The target is a DUF3189 domain-containing protein from Flavonifractor.

Target sequence: MKYLCVLLTKYPDRFARVLARLSGQGYTHASIGLEDGNRFYSFSFRGFTEETPDKLRRRGVTASRCYRIPVADRAYRLVEARLRAMAACRADYHYSYVGVALCLLHLPFRRKGRYFCSQFVAELLSASGALPLRKAPSLYLPNHFPAELDGACQVVPSPV

Starting minibinder sequence: SQAERARRVLRTMRRIVREDRAQERRDARNPGPAAEARKRDNPVAYGFFALVAGIAETVVRLNQ

Predicted structure:
């Protein structure tokens, strides 16, 4: 038995504020961490990113929520291997602006190498078998996760 | 429905634009550090707004 972390955060920048208003308020960023909980992975406008709690705090986090998800050892190793592979080939991965826009309109979209933050987290959880999700990964915004995780996973003190 | 969602998105975007314009007028009357901070543009945000609006308008049009 291993644990993954899902960190939801809210930021005050203009893009985040617009996203929150269009999606019904709430968290505006999602990231996934390995068991140690001191490094998180996601997508930003710069593509695949590795984020520490200090880096996230410097962005001006106004709210956060952290989930600790019990997963099978195989699921954990699949997530770990995927993260390592993506980090080794960062140039192949880009932010999915079209994906976010279509997600806001509840339209599915998937393009190889294109991810937005919550889609990325949802894809890792679903593809690894770590956690069953109710809808296609591209239809998740960060503020959709509490409805599925609050009852299924332990909420822990947030590192940010 | 998707058309209803698209209309809701367009209404929200129009409200955001209206509020931004009102804030710009207030900032012109009350300059200072907060007003200067709000003037800094994010070009990615403007492109994203246009993309969302364009897709939403297309969804509405296709359901008329």

All complexes described here are modeled, and the binding outcomes drawn from them are predictions rather than measurements.

## Trial 1: position 52

With leucine in place of Val52, in helix 2 of the binder, predicted binding is improved. Valine rests against target Ala101, whereas leucine keeps that contact and also reaches target Leu105. The extra carbon probably lets the side chain span a nonpolar patch that valine only partly covers. This variant becomes the current lead.

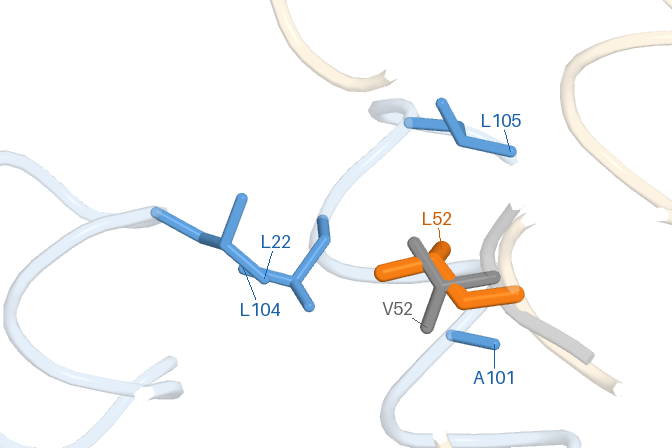
Leucine (orange) in place of Val52 (gray), with target Leu22, Ala101, Leu104 and Leu105 in blue. Dashes in these pictures mark polar contacts in a single prediction; only those that persist from model to model count as bonds in the text.

## Trial 2: position 20

Methionine in place of Asp20, in helix 1, scores far above the current lead. Aspartate forms a salt bridge with target Arg14, and methionine packs against the same residue instead. Binder Ile16 also gains contact with target Leu22. Arginine has a long aliphatic stem, and covering it may be worth more here than pairing with its charge. The edit is carried forward.

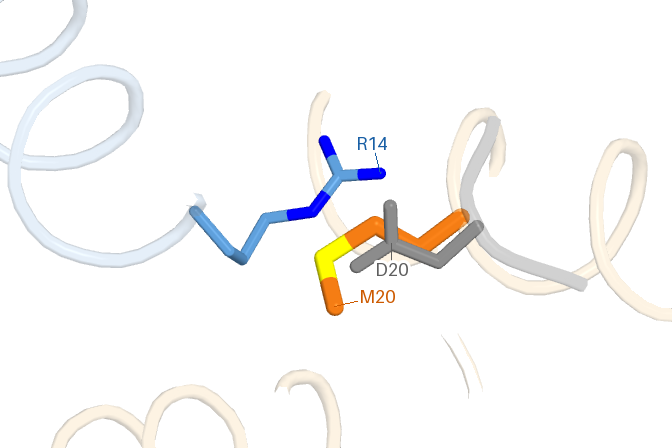
Methionine in place of Asp20, beside target Arg14.

## Trial 3: position 20

Computed binding goes down with leucine in place of Met20. Both side chains lie against target Arg14, so the contacts alone do not explain the difference. The flexible, unbranched methionine may follow the arginine more closely than leucine can. Met20 stays.

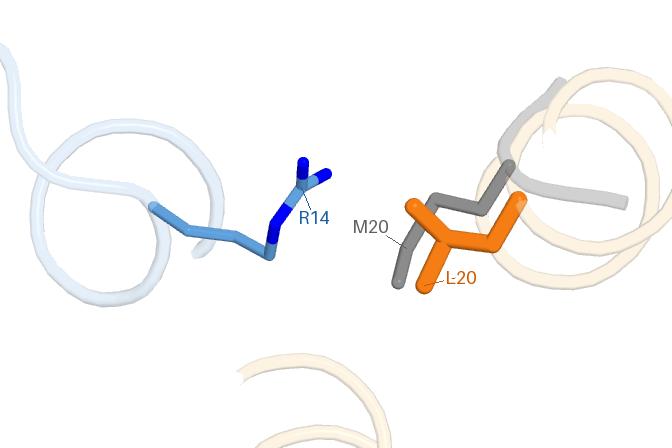
Leucine in place of Met20, beside target Arg14.

## Trial 4: position 52

The variant with phenylalanine in place of Leu52 is expected to be a weaker binder than the current lead. The ring retains target Ala101 and Leu105 and adds Leu104, while binder Met13 and Val44 gain packing. However, binder Val9, Ile16 and Ile55 lose their contacts with target Leu105, Leu22 and Leu102, respectively. This suggests that the bulky ring fits only by shifting its surroundings. Leu52 is retained.

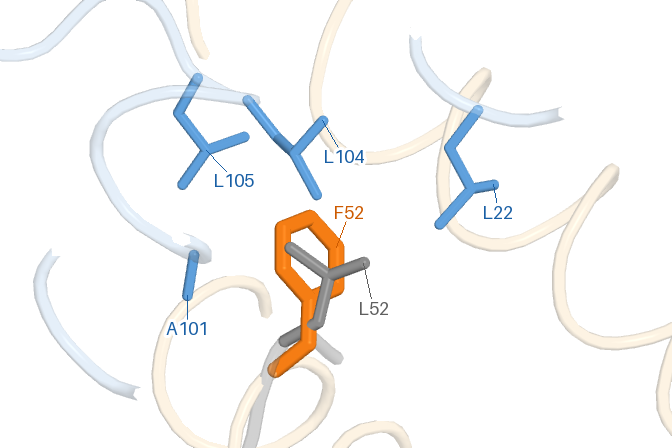
Phenylalanine in place of Leu52, with target Leu22, Ala101, Leu104 and Leu105.

## Trial 5: positions 37, 41 and 55

Helix 2 receives lysine in place of Ala37, glutamate in place of Asp41 and leucine in place of Ile55. The combination is superior by the score. Lys37 grazes target Asp13, where alanine has no stable contact. Asp41 only brushes target Arg14, but the longer Glu41 packs against target Asp13 and Arg14 and forms a hydrogen bond to the Arg14 backbone. Leu55 keeps isoleucine's contact with target Leu102 and gives up Leu105. The reach of glutamate is a plausible contributor, although the trial does not separate the edits. All three enter the current lead.

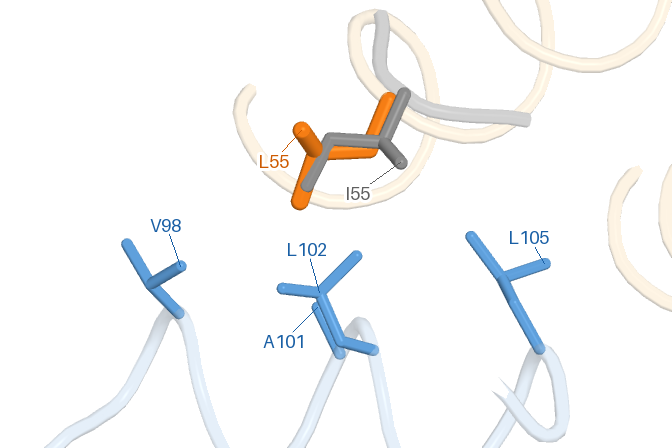
Leucine in place of Ile55, with target Val98, Ala101, Leu102 and Leu105.

## Trial 6: position 13

Alanine in place of Met13, in helix 1, leaves predicted binding essentially unchanged. Either residue makes only marginal contact with target Leu22, and in the variant binder Leu52 picks up target Leu22 and Leu104. The methionine appears to contribute little that nearby packing cannot replace. The edit is not adopted.

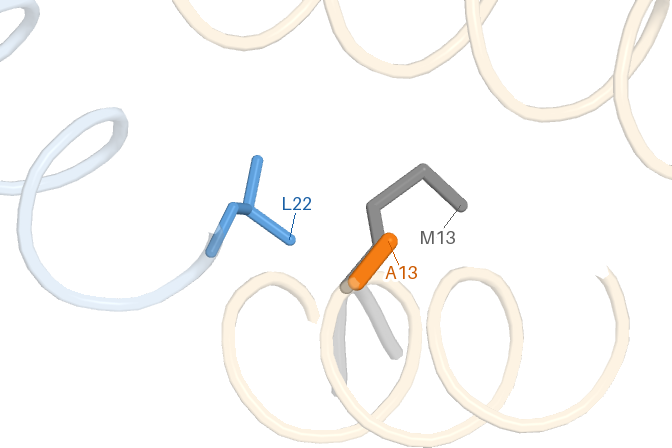
Alanine in place of Met13, near target Leu22.

## Trial 7: position 49

With lysine in place of Phe49, in helix 2, computed binding goes down sharply. Phenylalanine sits against target Val18, but the variant cannot be placed reliably on the target, so its contacts are unknown. A likely cause is the cost of bringing a charged group onto a nonpolar surface. The current lead keeps Phe49.

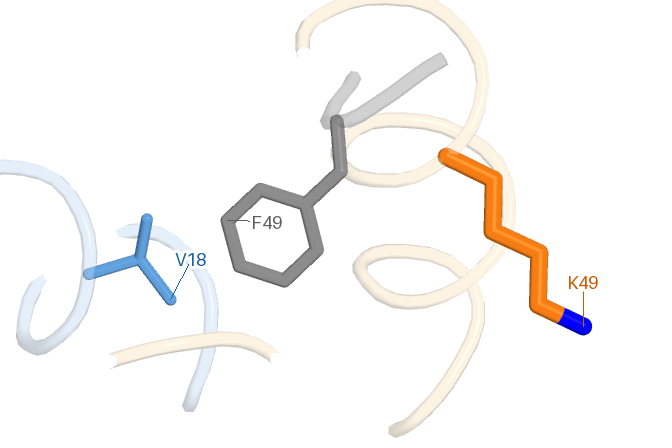
Lysine in place of Phe49, near target Val18, with the variant superimposed on the pose of the current lead.

## Trial 8: positions 15, 49 and 51

This trial combines alanine in place of Arg15, in helix 1, with tyrosine in place of Phe49 and phenylalanine in place of Leu51, in helix 2. The result is inferior by the score. Ala15 removes a positive charge from the vicinity of target Arg21, and Tyr49 preserves the contact with target Val18. Phe51 keeps target Val98 but exchanges Tyr97 for Ala101. Some packing is gained elsewhere, yet target Arg14 loses both its contact with binder Met20 and its backbone hydrogen bond with binder Glu41. These losses may outweigh any relief of charge repulsion, though no single edit can be blamed. None is kept.

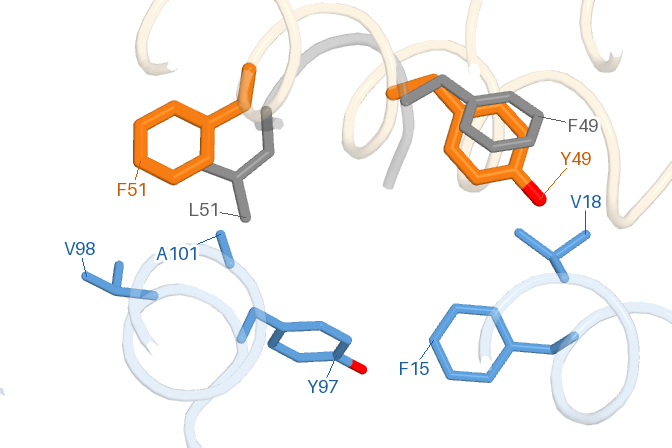
Phenylalanine in place of Leu51 and tyrosine in place of Phe49, with target Phe15, Val18, Tyr97, Val98 and Ala101.

## Trial 9: positions 41, 48 and 56

Aspartate in place of Glu41, tyrosine in place of Phe48 and proline in place of Ala56, all in helix 2, together score far below the current lead. In the current lead, Glu41 engages target Asp13 and Arg14, Phe48 occupies a hydrophobic pocket, and Ala56 meets target Leu105. The variant yields no dependable model of the complex. A shorter acid, a buried hydroxyl and a helix-disrupting proline could each be responsible. The edits are dropped.

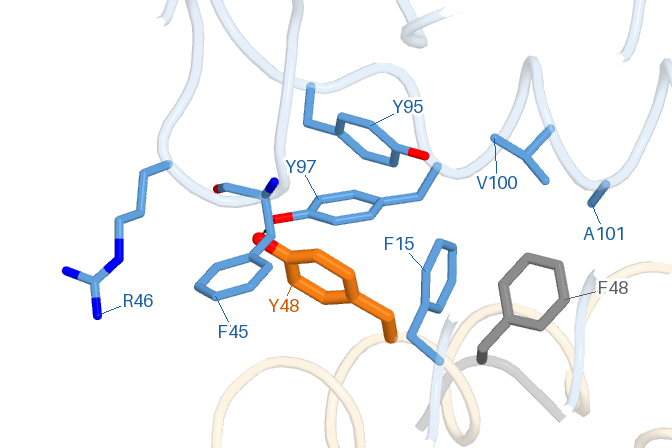
Tyrosine in place of Phe48, with target residues including Phe15, Tyr97, Val100 and Ala101.

## Trial 10: position 49

Tryptophan in place of Phe49 greatly reduces predicted binding. Phenylalanine contacts target Val18, while the indole also reaches target Phe15 and Leu22, and binder Ile16 gains contact with target Val18. These added contacts do not account for the decline. One possibility is that the larger ring system is accommodated only with strain. Phe49 remains.

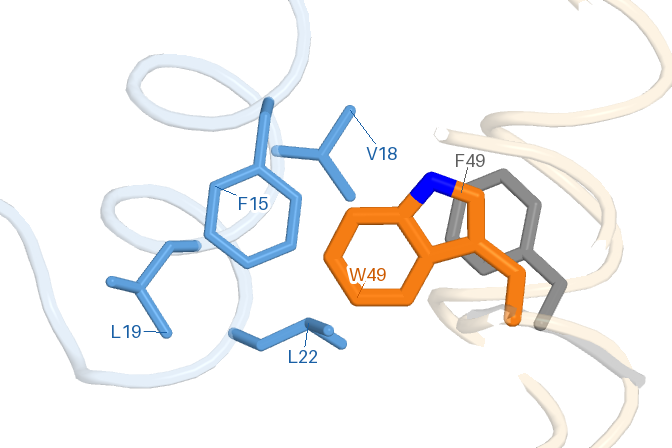
Tryptophan in place of Phe49, with target Phe15, Val18, Leu19 and Leu22.

## Trial 11: position 44

A variant carrying phenylalanine in place of Val44, in helix 2, scores about level with the current lead. Valine scarcely reaches target Tyr97, whereas the ring packs against both Tyr97 and target Phe15. Binder Leu52 gains target Leu104, but binder Phe48 loses target Tyr97, so the new ring may largely redistribute existing packing. Val44 is kept.

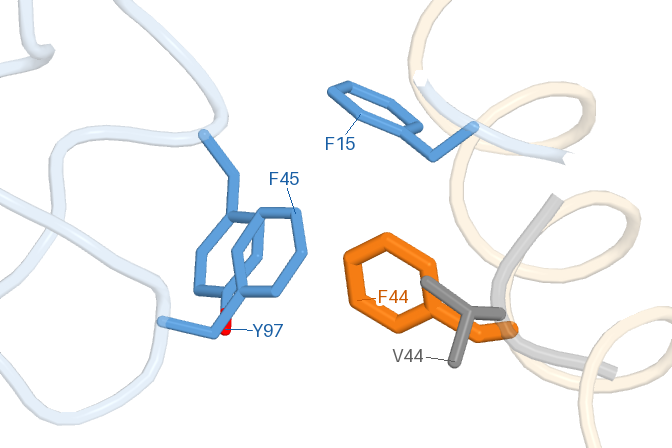
Phenylalanine in place of Val44, with target Phe15, Phe45 and Tyr97.

## Trial 12: positions 2, 44 and 49

With leucine in place of Gln2, phenylalanine in place of Val44 and leucine in place of Phe49, computed binding holds roughly steady. At the start of helix 1, Gln2 skims target His106 and Leu107, and Leu2 settles against the latter. Phe44 behaves as in trial 11, and Leu49 maintains the contact with target Val18. An aromatic ring therefore seems dispensable at position 49, although compensation among the edits is possible. The current lead stands.

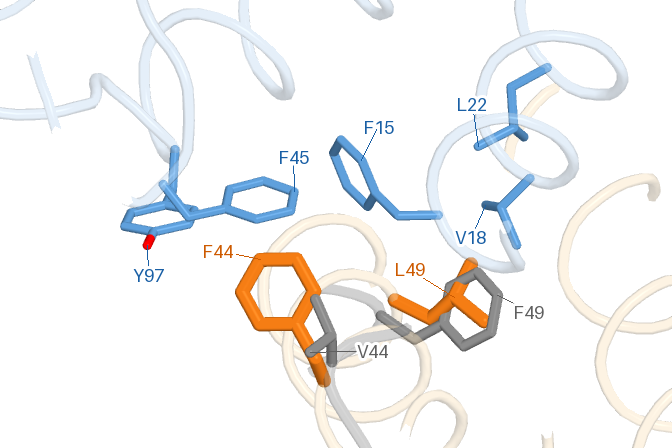
Phenylalanine in place of Val44 and leucine in place of Phe49, with target Phe15, Val18, Leu22, Phe45 and Tyr97.

## Trial 13: position 52

Isoleucine in place of Leu52 scores below the current lead. Like the starting valine, it contacts target Ala101 and misses Leu105. Because leucine and isoleucine are isomers, shape is the likely explanation: branching farther from the backbone appears to let leucine cover both target residues. The edit is not carried forward.

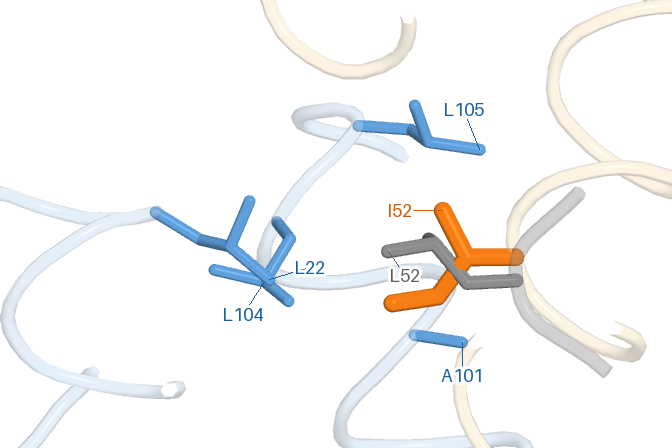
Isoleucine in place of Leu52, with target Leu22, Ala101, Leu104 and Leu105.

## Trial 14: position 56

Predicted binding is about the same with isoleucine in place of Ala56. Both residues lie against target Leu105, and the larger one finds no additional partner. The site seems to tolerate extra nonpolar bulk without benefiting from it. Ala56 stays.

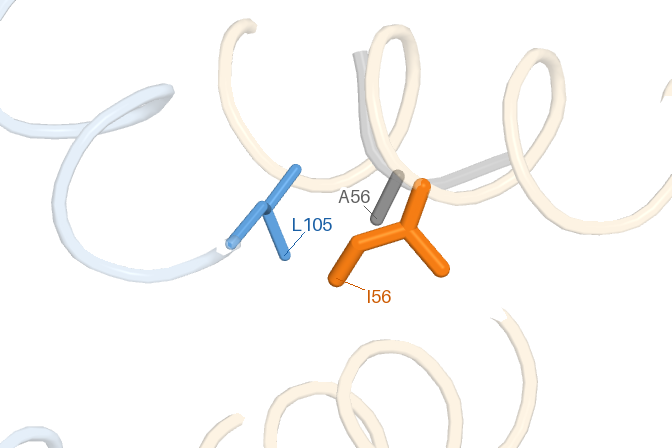
Isoleucine in place of Ala56, beside target Leu105.

## Trial 15: position 48

Tyrosine in place of Phe48, now as a single edit, is expected to give a much weaker binder. Phenylalanine nestles among target Phe15, Tyr97, Val100, Ala101 and Leu104. Tyrosine keeps only Tyr97 and Ala101, forming hydrogen bonds to their backbones. Although binder Ile16 gains target Val18, binder Leu51 loses target Tyr97, and binder Glu41 loses its hydrogen bond to target Arg14. Satisfying the hydroxyl probably draws the ring out of its best packing position. This edit could also explain much of the outcome of trial 9. Phe48 is retained.

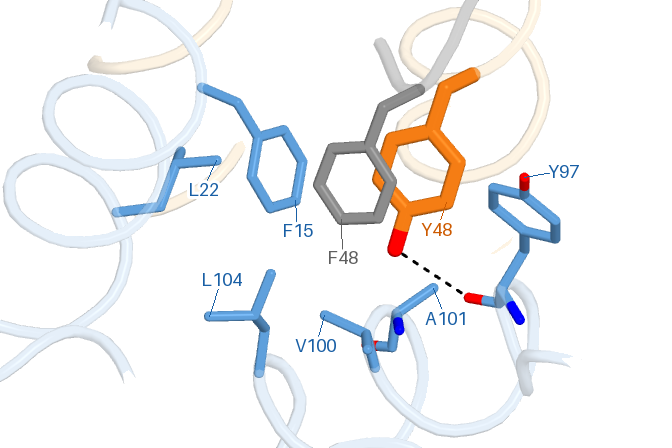
Tyrosine in place of Phe48, with target Phe15, Leu22, Tyr97, Val100, Ala101 and Leu104.

## Trial 16: position 22

Arginine in place of Ala22, in helix 1, makes no appreciable difference to computed binding. Neither residue has a persistent contact with the target, which is consistent with a position outside the interface. The edit is not adopted.

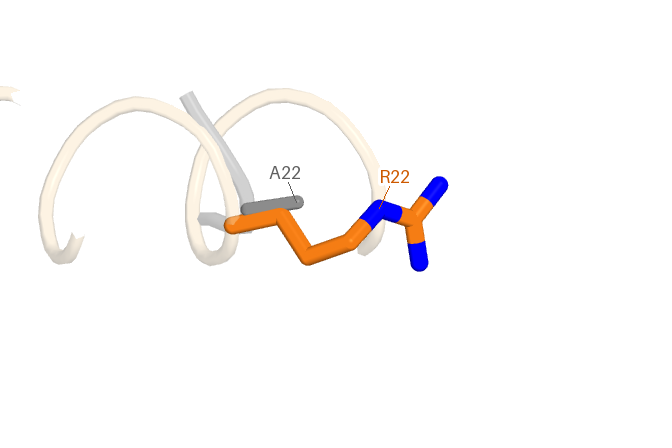
Arginine in place of Ala22, with no target residue near enough to be drawn.

## Final design

The best design overall is the variant from trial 5, which scores far above the start and differs from it at Met20, Lys37, Glu41, Leu52 and Leu55.

Final sequence: SQAERARRVLRTMRRIVREMRAQERRDARNPGPAAEKRKRENPVAYGFFALLAGLAETVVRLNQ

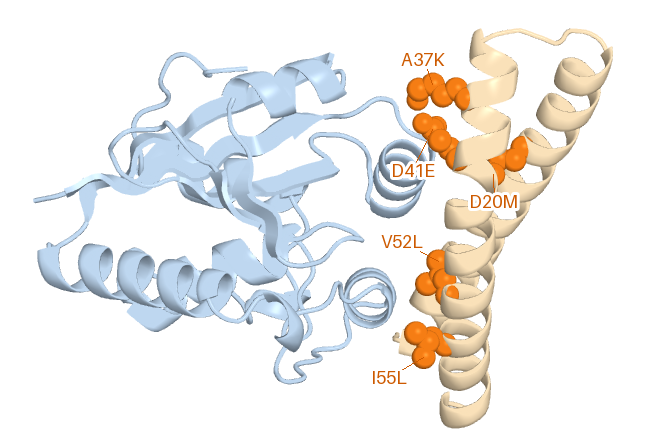
The whole final complex, with the target in pale blue, the binder in pale orange and the side chains that differ from the start as orange spheres.

The predictions favor a binder that lays closely fitted nonpolar side chains against the target's helical surface, chiefly from helix 2. Position 48 calls for phenylalanine, without a hydroxyl, in the pocket around target Phe15, Tyr97 and Ala101. Position 52 does best with leucine, which spans target Ala101 and Leu105 and outscores valine, isoleucine and phenylalanine. Position 49 suits a moderately sized hydrophobic residue against target Val18, either phenylalanine or possibly leucine. Binder Val9, Ile16, Leu51 and Leu55 extend this nonpolar face.

Around target Arg14, the predictions favor long, flexible side chains: methionine at binder position 20 and, less certainly because it is never varied alone, glutamate at position 41. The edits tried at binder positions 13, 22 and 44, and isoleucine at 56, offer no clear gain. The edits most to be avoided are tyrosine at 48 and lysine or tryptophan at 49. On this target, additional contacts or hydrogen bonds do not by themselves improve predicted binding.